Side chain choices for a minibinder against holo-[acyl-carrier-protein] synthase

The target, holo-[acyl-carrier-protein] synthase from Thiobacillus denitrificans: MIHGIGTDLLDARRIRAGLARYGEHYADRILAPAEHTRYYASRDPAGFLAKCFAAKEAFAKALGTGLRAPVTLRNIAVMRDAHGKPHIDCAPELTAFLRERGVTAQHVSLSDEGDFVLAFVVLEQSATQED

The starting minibinder, 74 residues long: MQAYLQKGNYLYVFLVKLNILAMAVFKIENGKLEFIEEPAIKITKEEYEELEKLMKKNDPELIEYAKELFKERQ

This is the structural model for those sequences.
Amino acid sequence: MIHGIGTDLLDARRIRAGLARYGEHYADRILAPAEHTRYYASRDPAGFLAKCFAAKEAFAKALGTGLRAPVTLRNIAVMRDAHGKPHIDCAPELTAFLRERGVTAQHVSLSDEGDFVLAFVVLEQSATQED
Amino acid sequence: MQAYLQKGNYLYVFLVKLNILAMAVFKIENGKLEFIEEPAIKITKEEYEELEKLMKKNDPELIEYAKELFKERQ
Repeated sequence: MIHGIGTDLLDARRIRAGLARYGEHYADRILAPAEHTRYYASRDPAGFLAKCFAAKEAFAKALGTGLRAPVTLRNIAVMRDAHGKPHIDCAPELTAFLRERGVTAQHVSLSDEGDFVLAFVVLEQSATQED
Repeated sequence: MQAYLQKGNYLYVFLVKLNILAMAVFKIENGKLEFIEEPAIKITKEEYEELEKLMKKNDPELIEYAKELFKERQ
């Protein structure tokens, strides 16, 4: 059962400009700790950040809270499995927050169209909680 | 502008913004979602207006209309 959906379309050029101007400080404001290793290994740091940010915006929209504690950029990690498929890992306090709201699963899809990054997030919930 | 609809064992999630239509498709299997694909195309003003109408009503015809738009761009 669907708890909520969120989508975001982001101009990666804005991320590239921010990164060029502010460097690591800019990136650190967007990244969760778990994203750091892949970020610093990335051949396209701006694209990486744009995908992270768009996914986190979409996640916050799907949840209906906006980016407010505990739903923060730092508490949402956009990760990849062994096959490159994106998934979301949540910090413990965000995981607890989601469970209190009956959220049972998170799905994320990321793609590009020109300079734009597209993110889709679908949150699932237990059918028994609405009964 | 976003919407979603379920048809059979599939969930369709739509994004319409600027002049882009994107449609994320998920398969529903054993109560779980599996991502399948996310095609995206540019759309005209007239296509945007029809999509907006269908999305606001959560009209089941949204899926078929969107699929026709994607087919026309192949």

The site lies across the target's strands. It combines hydrophobic side chains (Ile2, Ile5, Leu9, Phe116, Leu118, Phe120, Val122) with polar ones (Thr7, His107, Ser109, Ser111) and acids (Asp8, Glu113, Glu124). All structures and effects on binding here come from computer predictions of the interface, and none is measured. Substitutions are always in the binder, and each step is made on the running best and compared with it.

Step 1 combines Leu33 to Glu with Glu38 to Asn, both in the binder's fourth strand. Leu33 rests against target His107, Val122 and Glu124, while Glu38 hydrogen bonds to Ser109 and Ser111 and touches Phe120. The variant ranks worse, with no reliable pose to inspect. An acid near target Glu124 may be unwelcome, but the two effects cannot be separated.

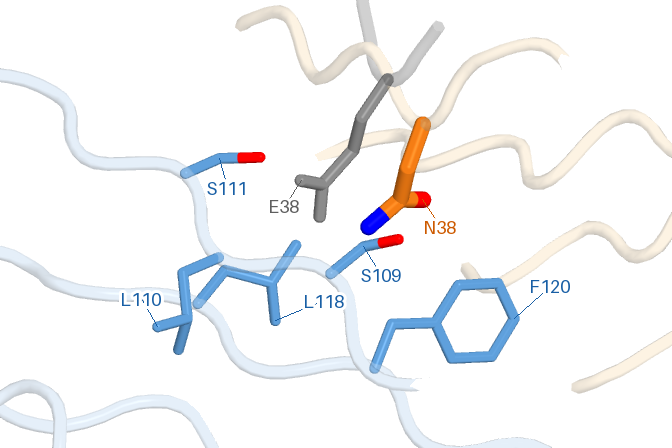
Glu38 to Asn near target Ser109, Ser111 and Phe120, with the old side chain gray, the new one orange and target residues blue. These views use one predicted model apiece and draw its polar contacts as dashes; the description keeps to bonds found in a majority of the models.

Step 2 changes Ala40 to Ser, at a fourth-strand position with no consistent target contact. The predicted effect is positive, and this becomes the running best. The new hydroxyl hydrogen bonds to target Glu113, probably the source of the gain, and binder Lys17 picks up a bond to the backbone of target Leu9.

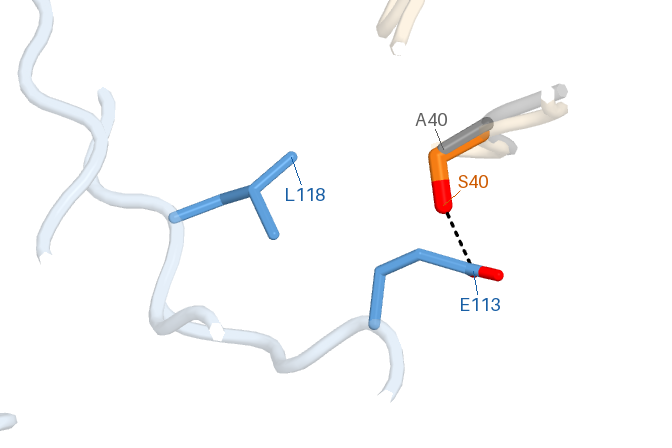
Ala40 to Ser, with target Glu113 and Leu118.

Step 3 tries Leu33 to Ile and Glu38 to Met. The leucine covers target His107, Val122 and Glu124, and the glutamate now bonds to Ser111 and touches Phe120. The pair is predicted to destabilize the complex. Met38 spreads over target Ser109 through Ser111, Leu118 and Phe120 but loses the hydrogen bond, and Ile33 misses Val122. Either loss might outweigh the added packing.

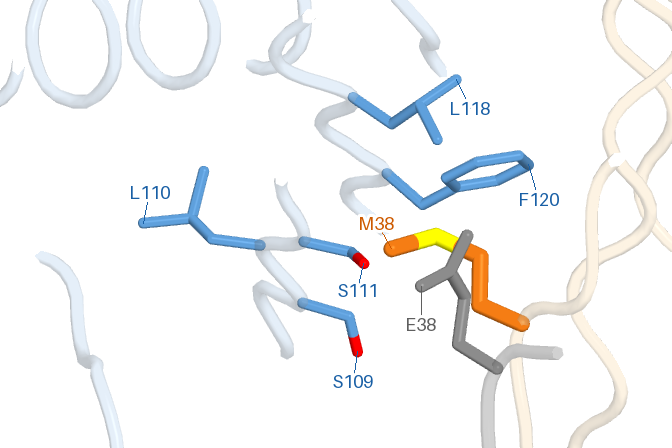
Glu38 to Met, with target Ser109, Ser111 and Phe120.

Step 4 alters the same contacts with Leu33 to His and Glu38 to Trp. This ranks far worse. The binder cannot be placed with confidence, so crowding by the two rings is only a guess.

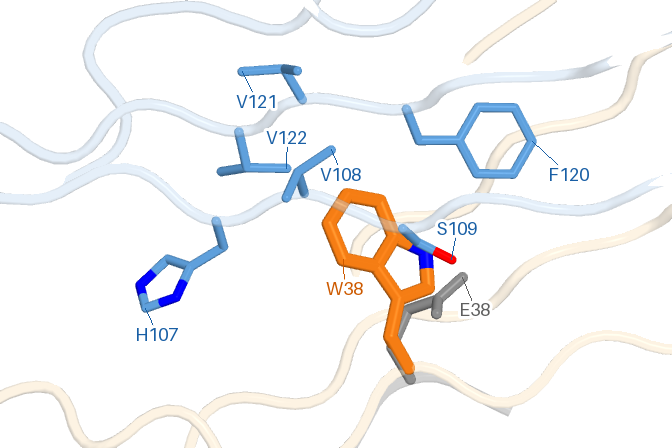
Glu38 to Trp near target His107, Ser109 and Phe120, with the previous binder overlaid on the new pose.

Step 5 makes Leu18 to Ala, in a loop touching target Phe116, and Ala24 to Gly, in the third strand over Phe120. The predicted effect is negative. Ala18 still reaches Phe116, but Gly24 only grazes Phe120. Both bury less surface, presumably, and glycine may also loosen the strand.

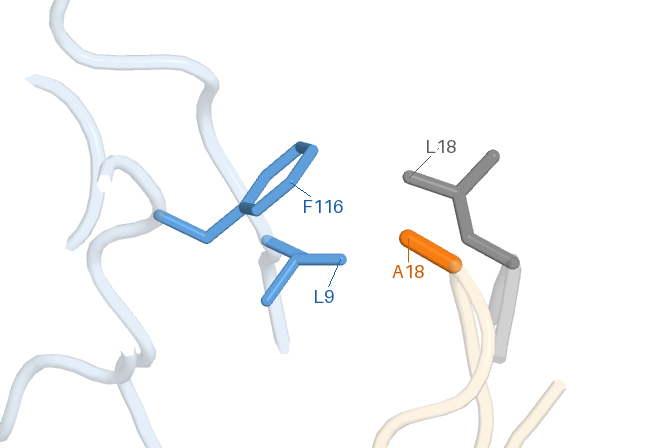
Leu18 to Ala, with target Leu9 and Phe116.

Step 6 pairs Ile20 to Tyr with Leu33 to Lys. Ile20, in the third strand, lies against target Leu9, Glu113 and Phe116, and Leu33 occupies the patch around Val122. The result ranks far worse and has no dependable pose. Disturbing two aliphatic contacts at once is a plausible cause.

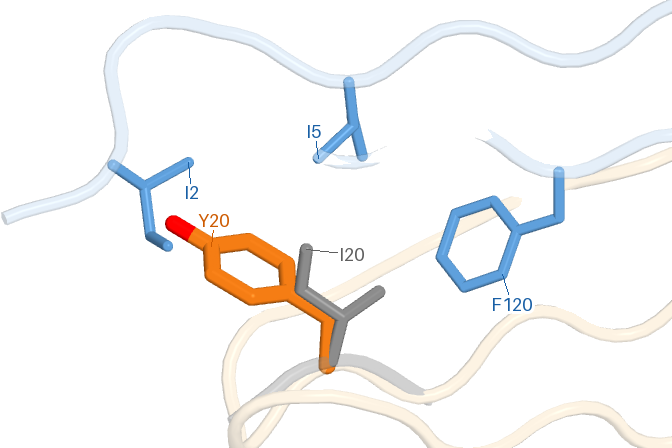
Ile20 to Tyr near target Ile2, Ile5 and Phe120, with the previous binder overlaid on the new pose.

Step 7 makes Gln2 to Ile and Leu33 to Val. Gln2, in the first strand, hydrogen bonds to the backbone of target Ile5 and Thr7 and to the Thr7 side chain, while Leu33 holds its usual patch. Strong destabilization is predicted, and the binder's placement is uncertain. Isoleucine cannot make those bonds and valine may be too short, but neither is tested alone.

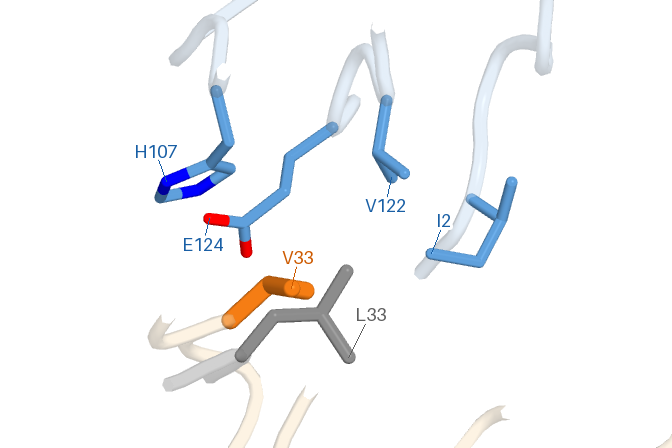
Leu33 to Val, with target His107, Val122 and Glu124.

Step 8 brings Tyr4 to Trp and Lys42 to Asn. Tyr4, in the first strand, sits on target Ile2 and Ile5, and Lys42, in the fourth, just brushes Glu113. The variant ranks worse. Trp4 keeps the same partners, Asn42 has no regular contact, and binder Phe26 loses target His107. The bigger ring apparently adds little to offset these losses.

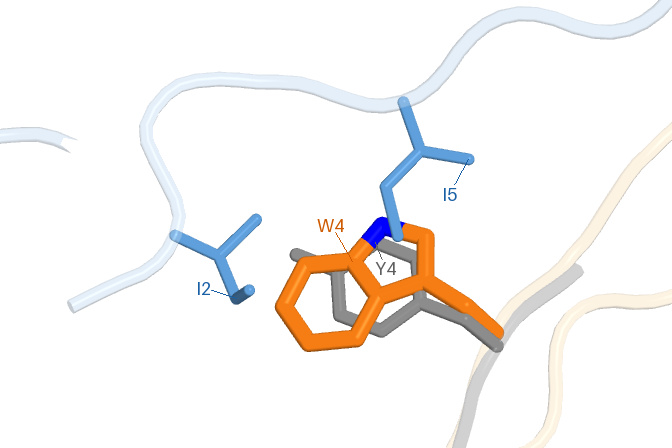
Tyr4 to Trp, with target Ile2 and Ile5.

Step 9 is Ser40 to Lys alone, replacing the hydroxyl bonded to target Glu113. It is predicted to destabilize the complex. Lys40 bonds to Ser111 and lies along Glu113 and Leu118 without forming a salt bridge, and binder Ile20 loses Glu113. A short donor seems to fit this gap better than a long cation.

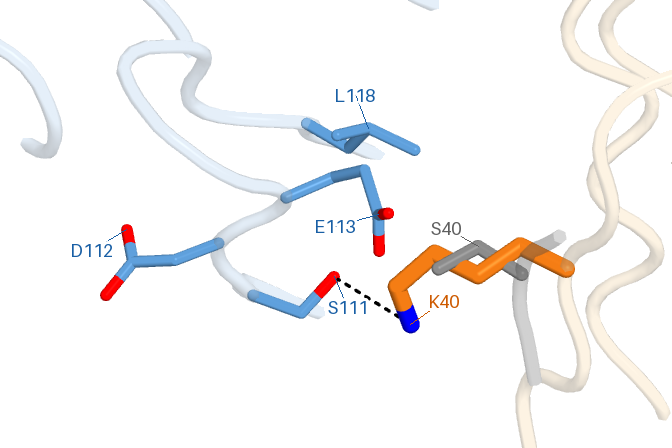
Ser40 to Lys, with target Ser111, Glu113 and Leu118.

Step 10 changes Leu15 to Lys in the second strand, where the leucine touches target Thr7 and Phe120. The predicted effect is negative. Lys15 keeps both contacts and adds a hydrogen bond to Thr7, but comes close to target Lys61. Repulsion and the cost of partly burying a charge probably outweigh that bond.

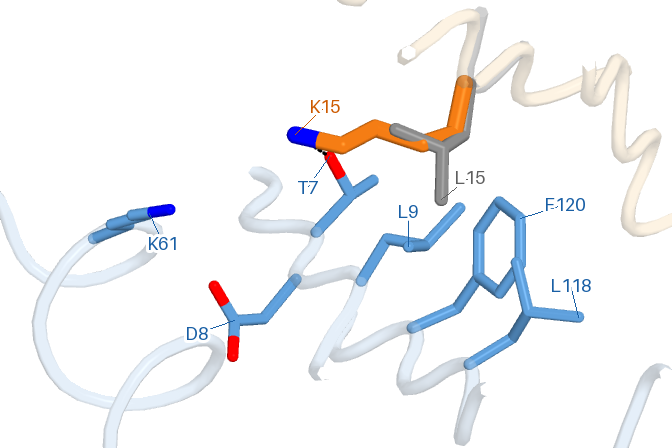
Leu15 to Lys, with target Thr7, Lys61 and Phe120.

Step 11 combines Leu15 to Tyr with Glu38 to Met. Both old residues touch target Phe120, with Leu15 also on Thr7 and Glu38 bonded to Serine 111. This ranks far worse, and no trustworthy pose emerges. Tyrosine may be too bulky here, though Met38 could share the blame.

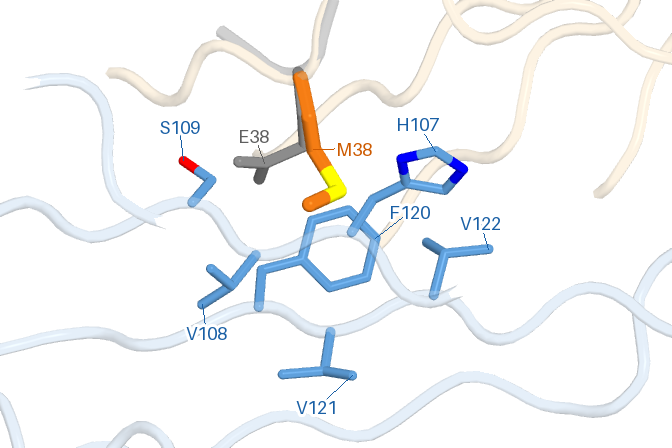
Glu38 to Met near target His107, Ser109 and Phe120, with the previous binder overlaid on the new pose.

Step 12 makes Glu38 to Thr, again at the contact with target Ser111 and Phe120, and Tyr48 to Gln, at a helix position with no lasting target contact. The pair is predicted to stabilize the complex, and both carry forward. Thr38 bonds to Ser109 and still touches Phe120, although binder Lys17 loses its bond to target Leu9. A compact, neutral residue that favors strands plausibly suits this spot, but Gln48 may contribute too.

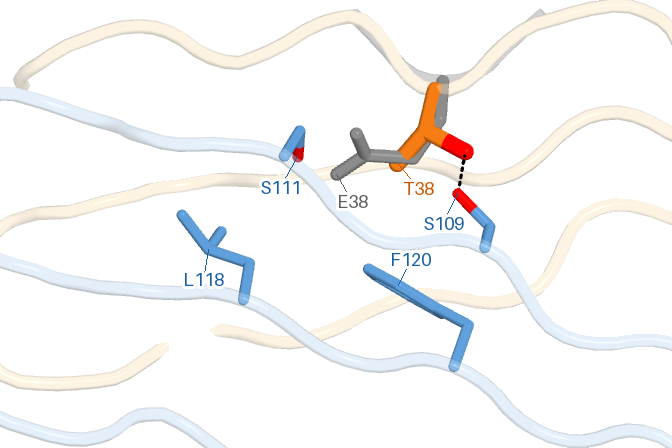
Glu38 to Thr, with target Ser109, Ser111 and Phe120.

Step 13 changes Ala24 to Trp, where the methyl group faces target Phe120. The predicted effect is strongly negative. Trp24 reaches Ser109, Ala119 and Phe120, but binder Phe35 and Thr38 both lose target Ser109, and binder Leu15 loses Leu9. The indole appears to gain its contacts by displacing its neighbors.

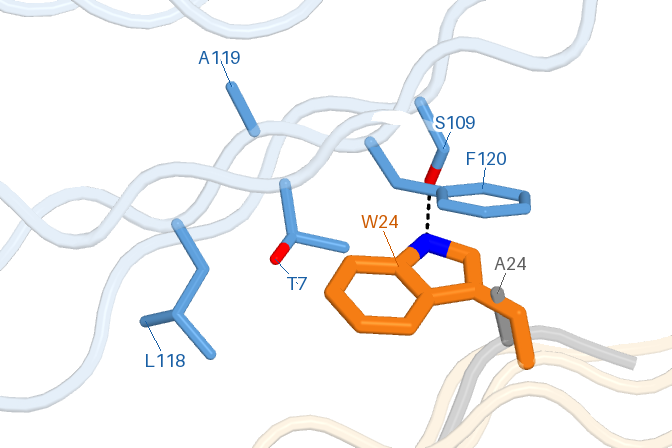
Ala24 to Trp, with target Ser109, Ala119 and Phe120.

Step 14 pairs Gln2 to Met with Pro39 to Leu. Gln2 hydrogen bonds to target Ile5 and Thr7, while Pro39, in the fourth strand, has no consistent partner. The variant ranks better and becomes the running best. Met2 lies against Ile5 and Thr7, and Leu39 still makes no regular contact. Packing may make up for the lost bonds, or removing proline may give a more regular strand.

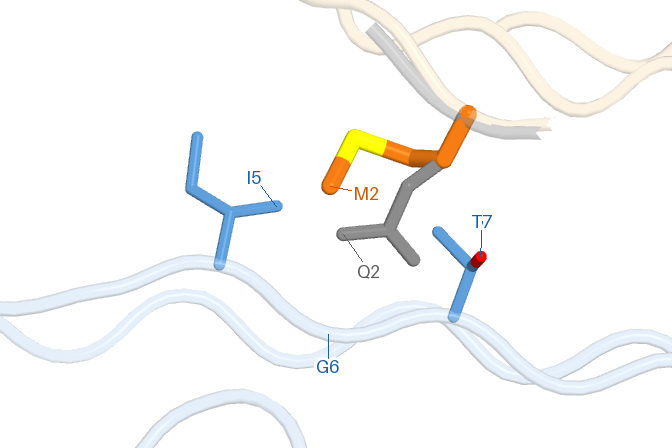
Gln2 to Met, with target Ile5, Gly6 and Thr7.

Step 15 makes Leu11 to Val and Lys42 to Glu. In the running best, second-strand Leu11 touches target Ile2 and Lys42 leans on Glu113. This ranks worse. Val11 keeps Ile2, while Glu42 puts a negative charge beside Glu113. Repulsion is a likely reason, though the shorter valine may also matter.

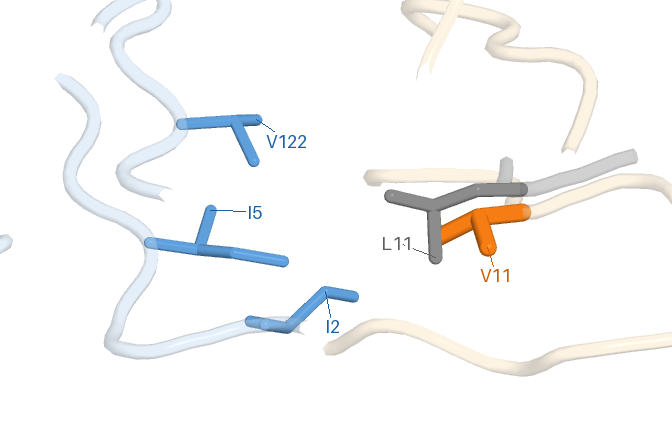
Leu11 to Val, with target Ile2, Ile5 and Val122.

Step 16 tries Leu33 to Gln and Ile41 to Gly. Leu33 now adds a backbone hydrogen bond to target Glu124 to its usual packing, and Ile41 only skims Glu113. The pair is predicted to destabilize the complex greatly, leaving the pose unresolved. A polar residue on the Val122 patch and a flexible glycine could each unsettle the fourth strand.

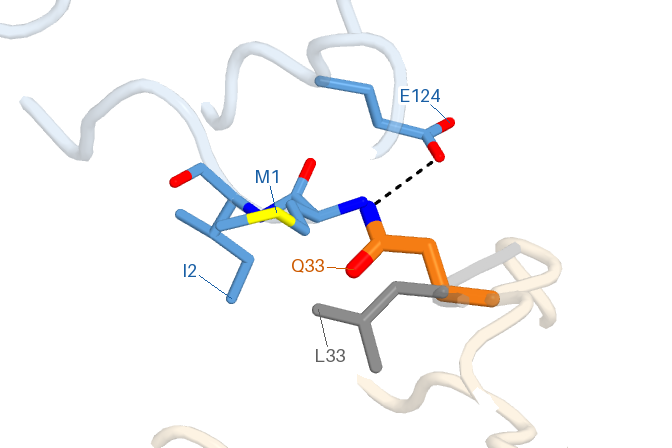
Leu33 to Gln near target Met1, Ile2 and Glu124, with the previous binder overlaid on the new pose.

Step 17 combines Leu11 to Ile, at the contact with target Ile2, and Met23 to Tyr, at a third-strand position that hardly reaches Phe120. The result ranks worse. Both contacts stay much the same, and although binder Lys17 loses target Leu9, the contacts offer no clear explanation.

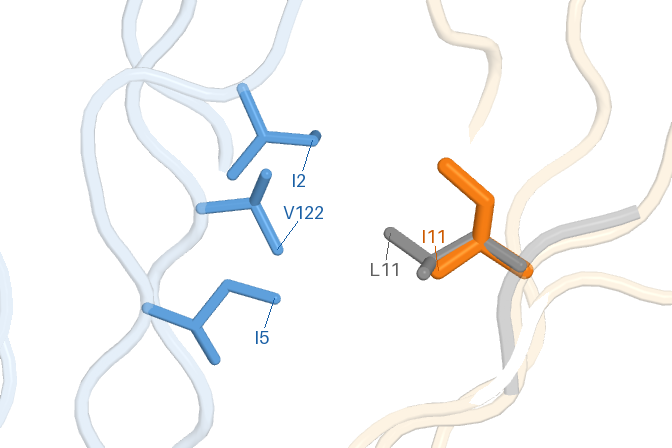
Leu11 to Ile, with target Ile2, Ile5 and Val122.

The best design overall carries Gln2 to Met, Glu38 to Thr, Pro39 to Leu, Ala40 to Ser and Tyr48 to Gln. It ranks far better than the start, and its interface is predicted with confidence.

Its sequence: MMAYLQKGNYLYVFLVKLNILAMAVFKIENGKLEFIETLSIKITKEEQEELEKLMKKNDPELIEYAKELFKERQ

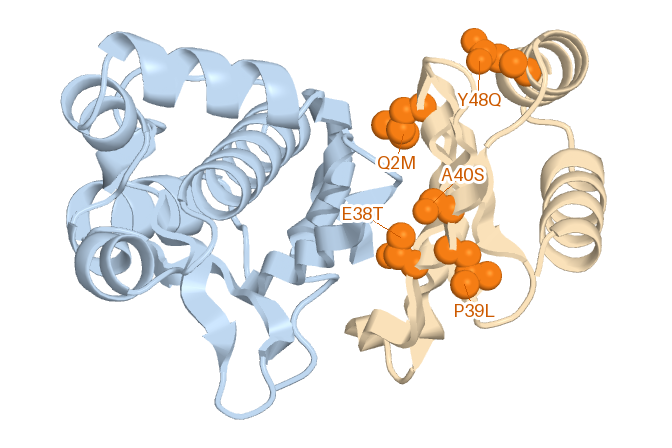
The final complex, with the target pale blue, the binder pale orange and side chains that differ from the start as orange spheres.

The predictions favor a largely hydrophobic binder face centered on target Phe120, with Val13, Leu15, Ala22 and Ala24 around that ring. Binder Met2, Tyr4 and Leu11 cover target Ile2, Ile5 and Thr7, while Leu18 and Ile20 cover Phe116, and Phe26 and Leu33 cover His107 and Val122. Every variant replacing Leu33 ranks worse, though each carries a second substitution. For polar contacts, short hydroxyl side chains fare best, with Thr38 bonding to target Ser109 and Ser40 to Glu113.

The predictions disfavor a bulky ring at binder position 24 and lysine at 15 or 40. With less certainty, since the substitutions come in pairs, they also disfavor glycine in the strands, aromatic rings at 15, 20 or 38, and an acid at 42 beside target Glu113.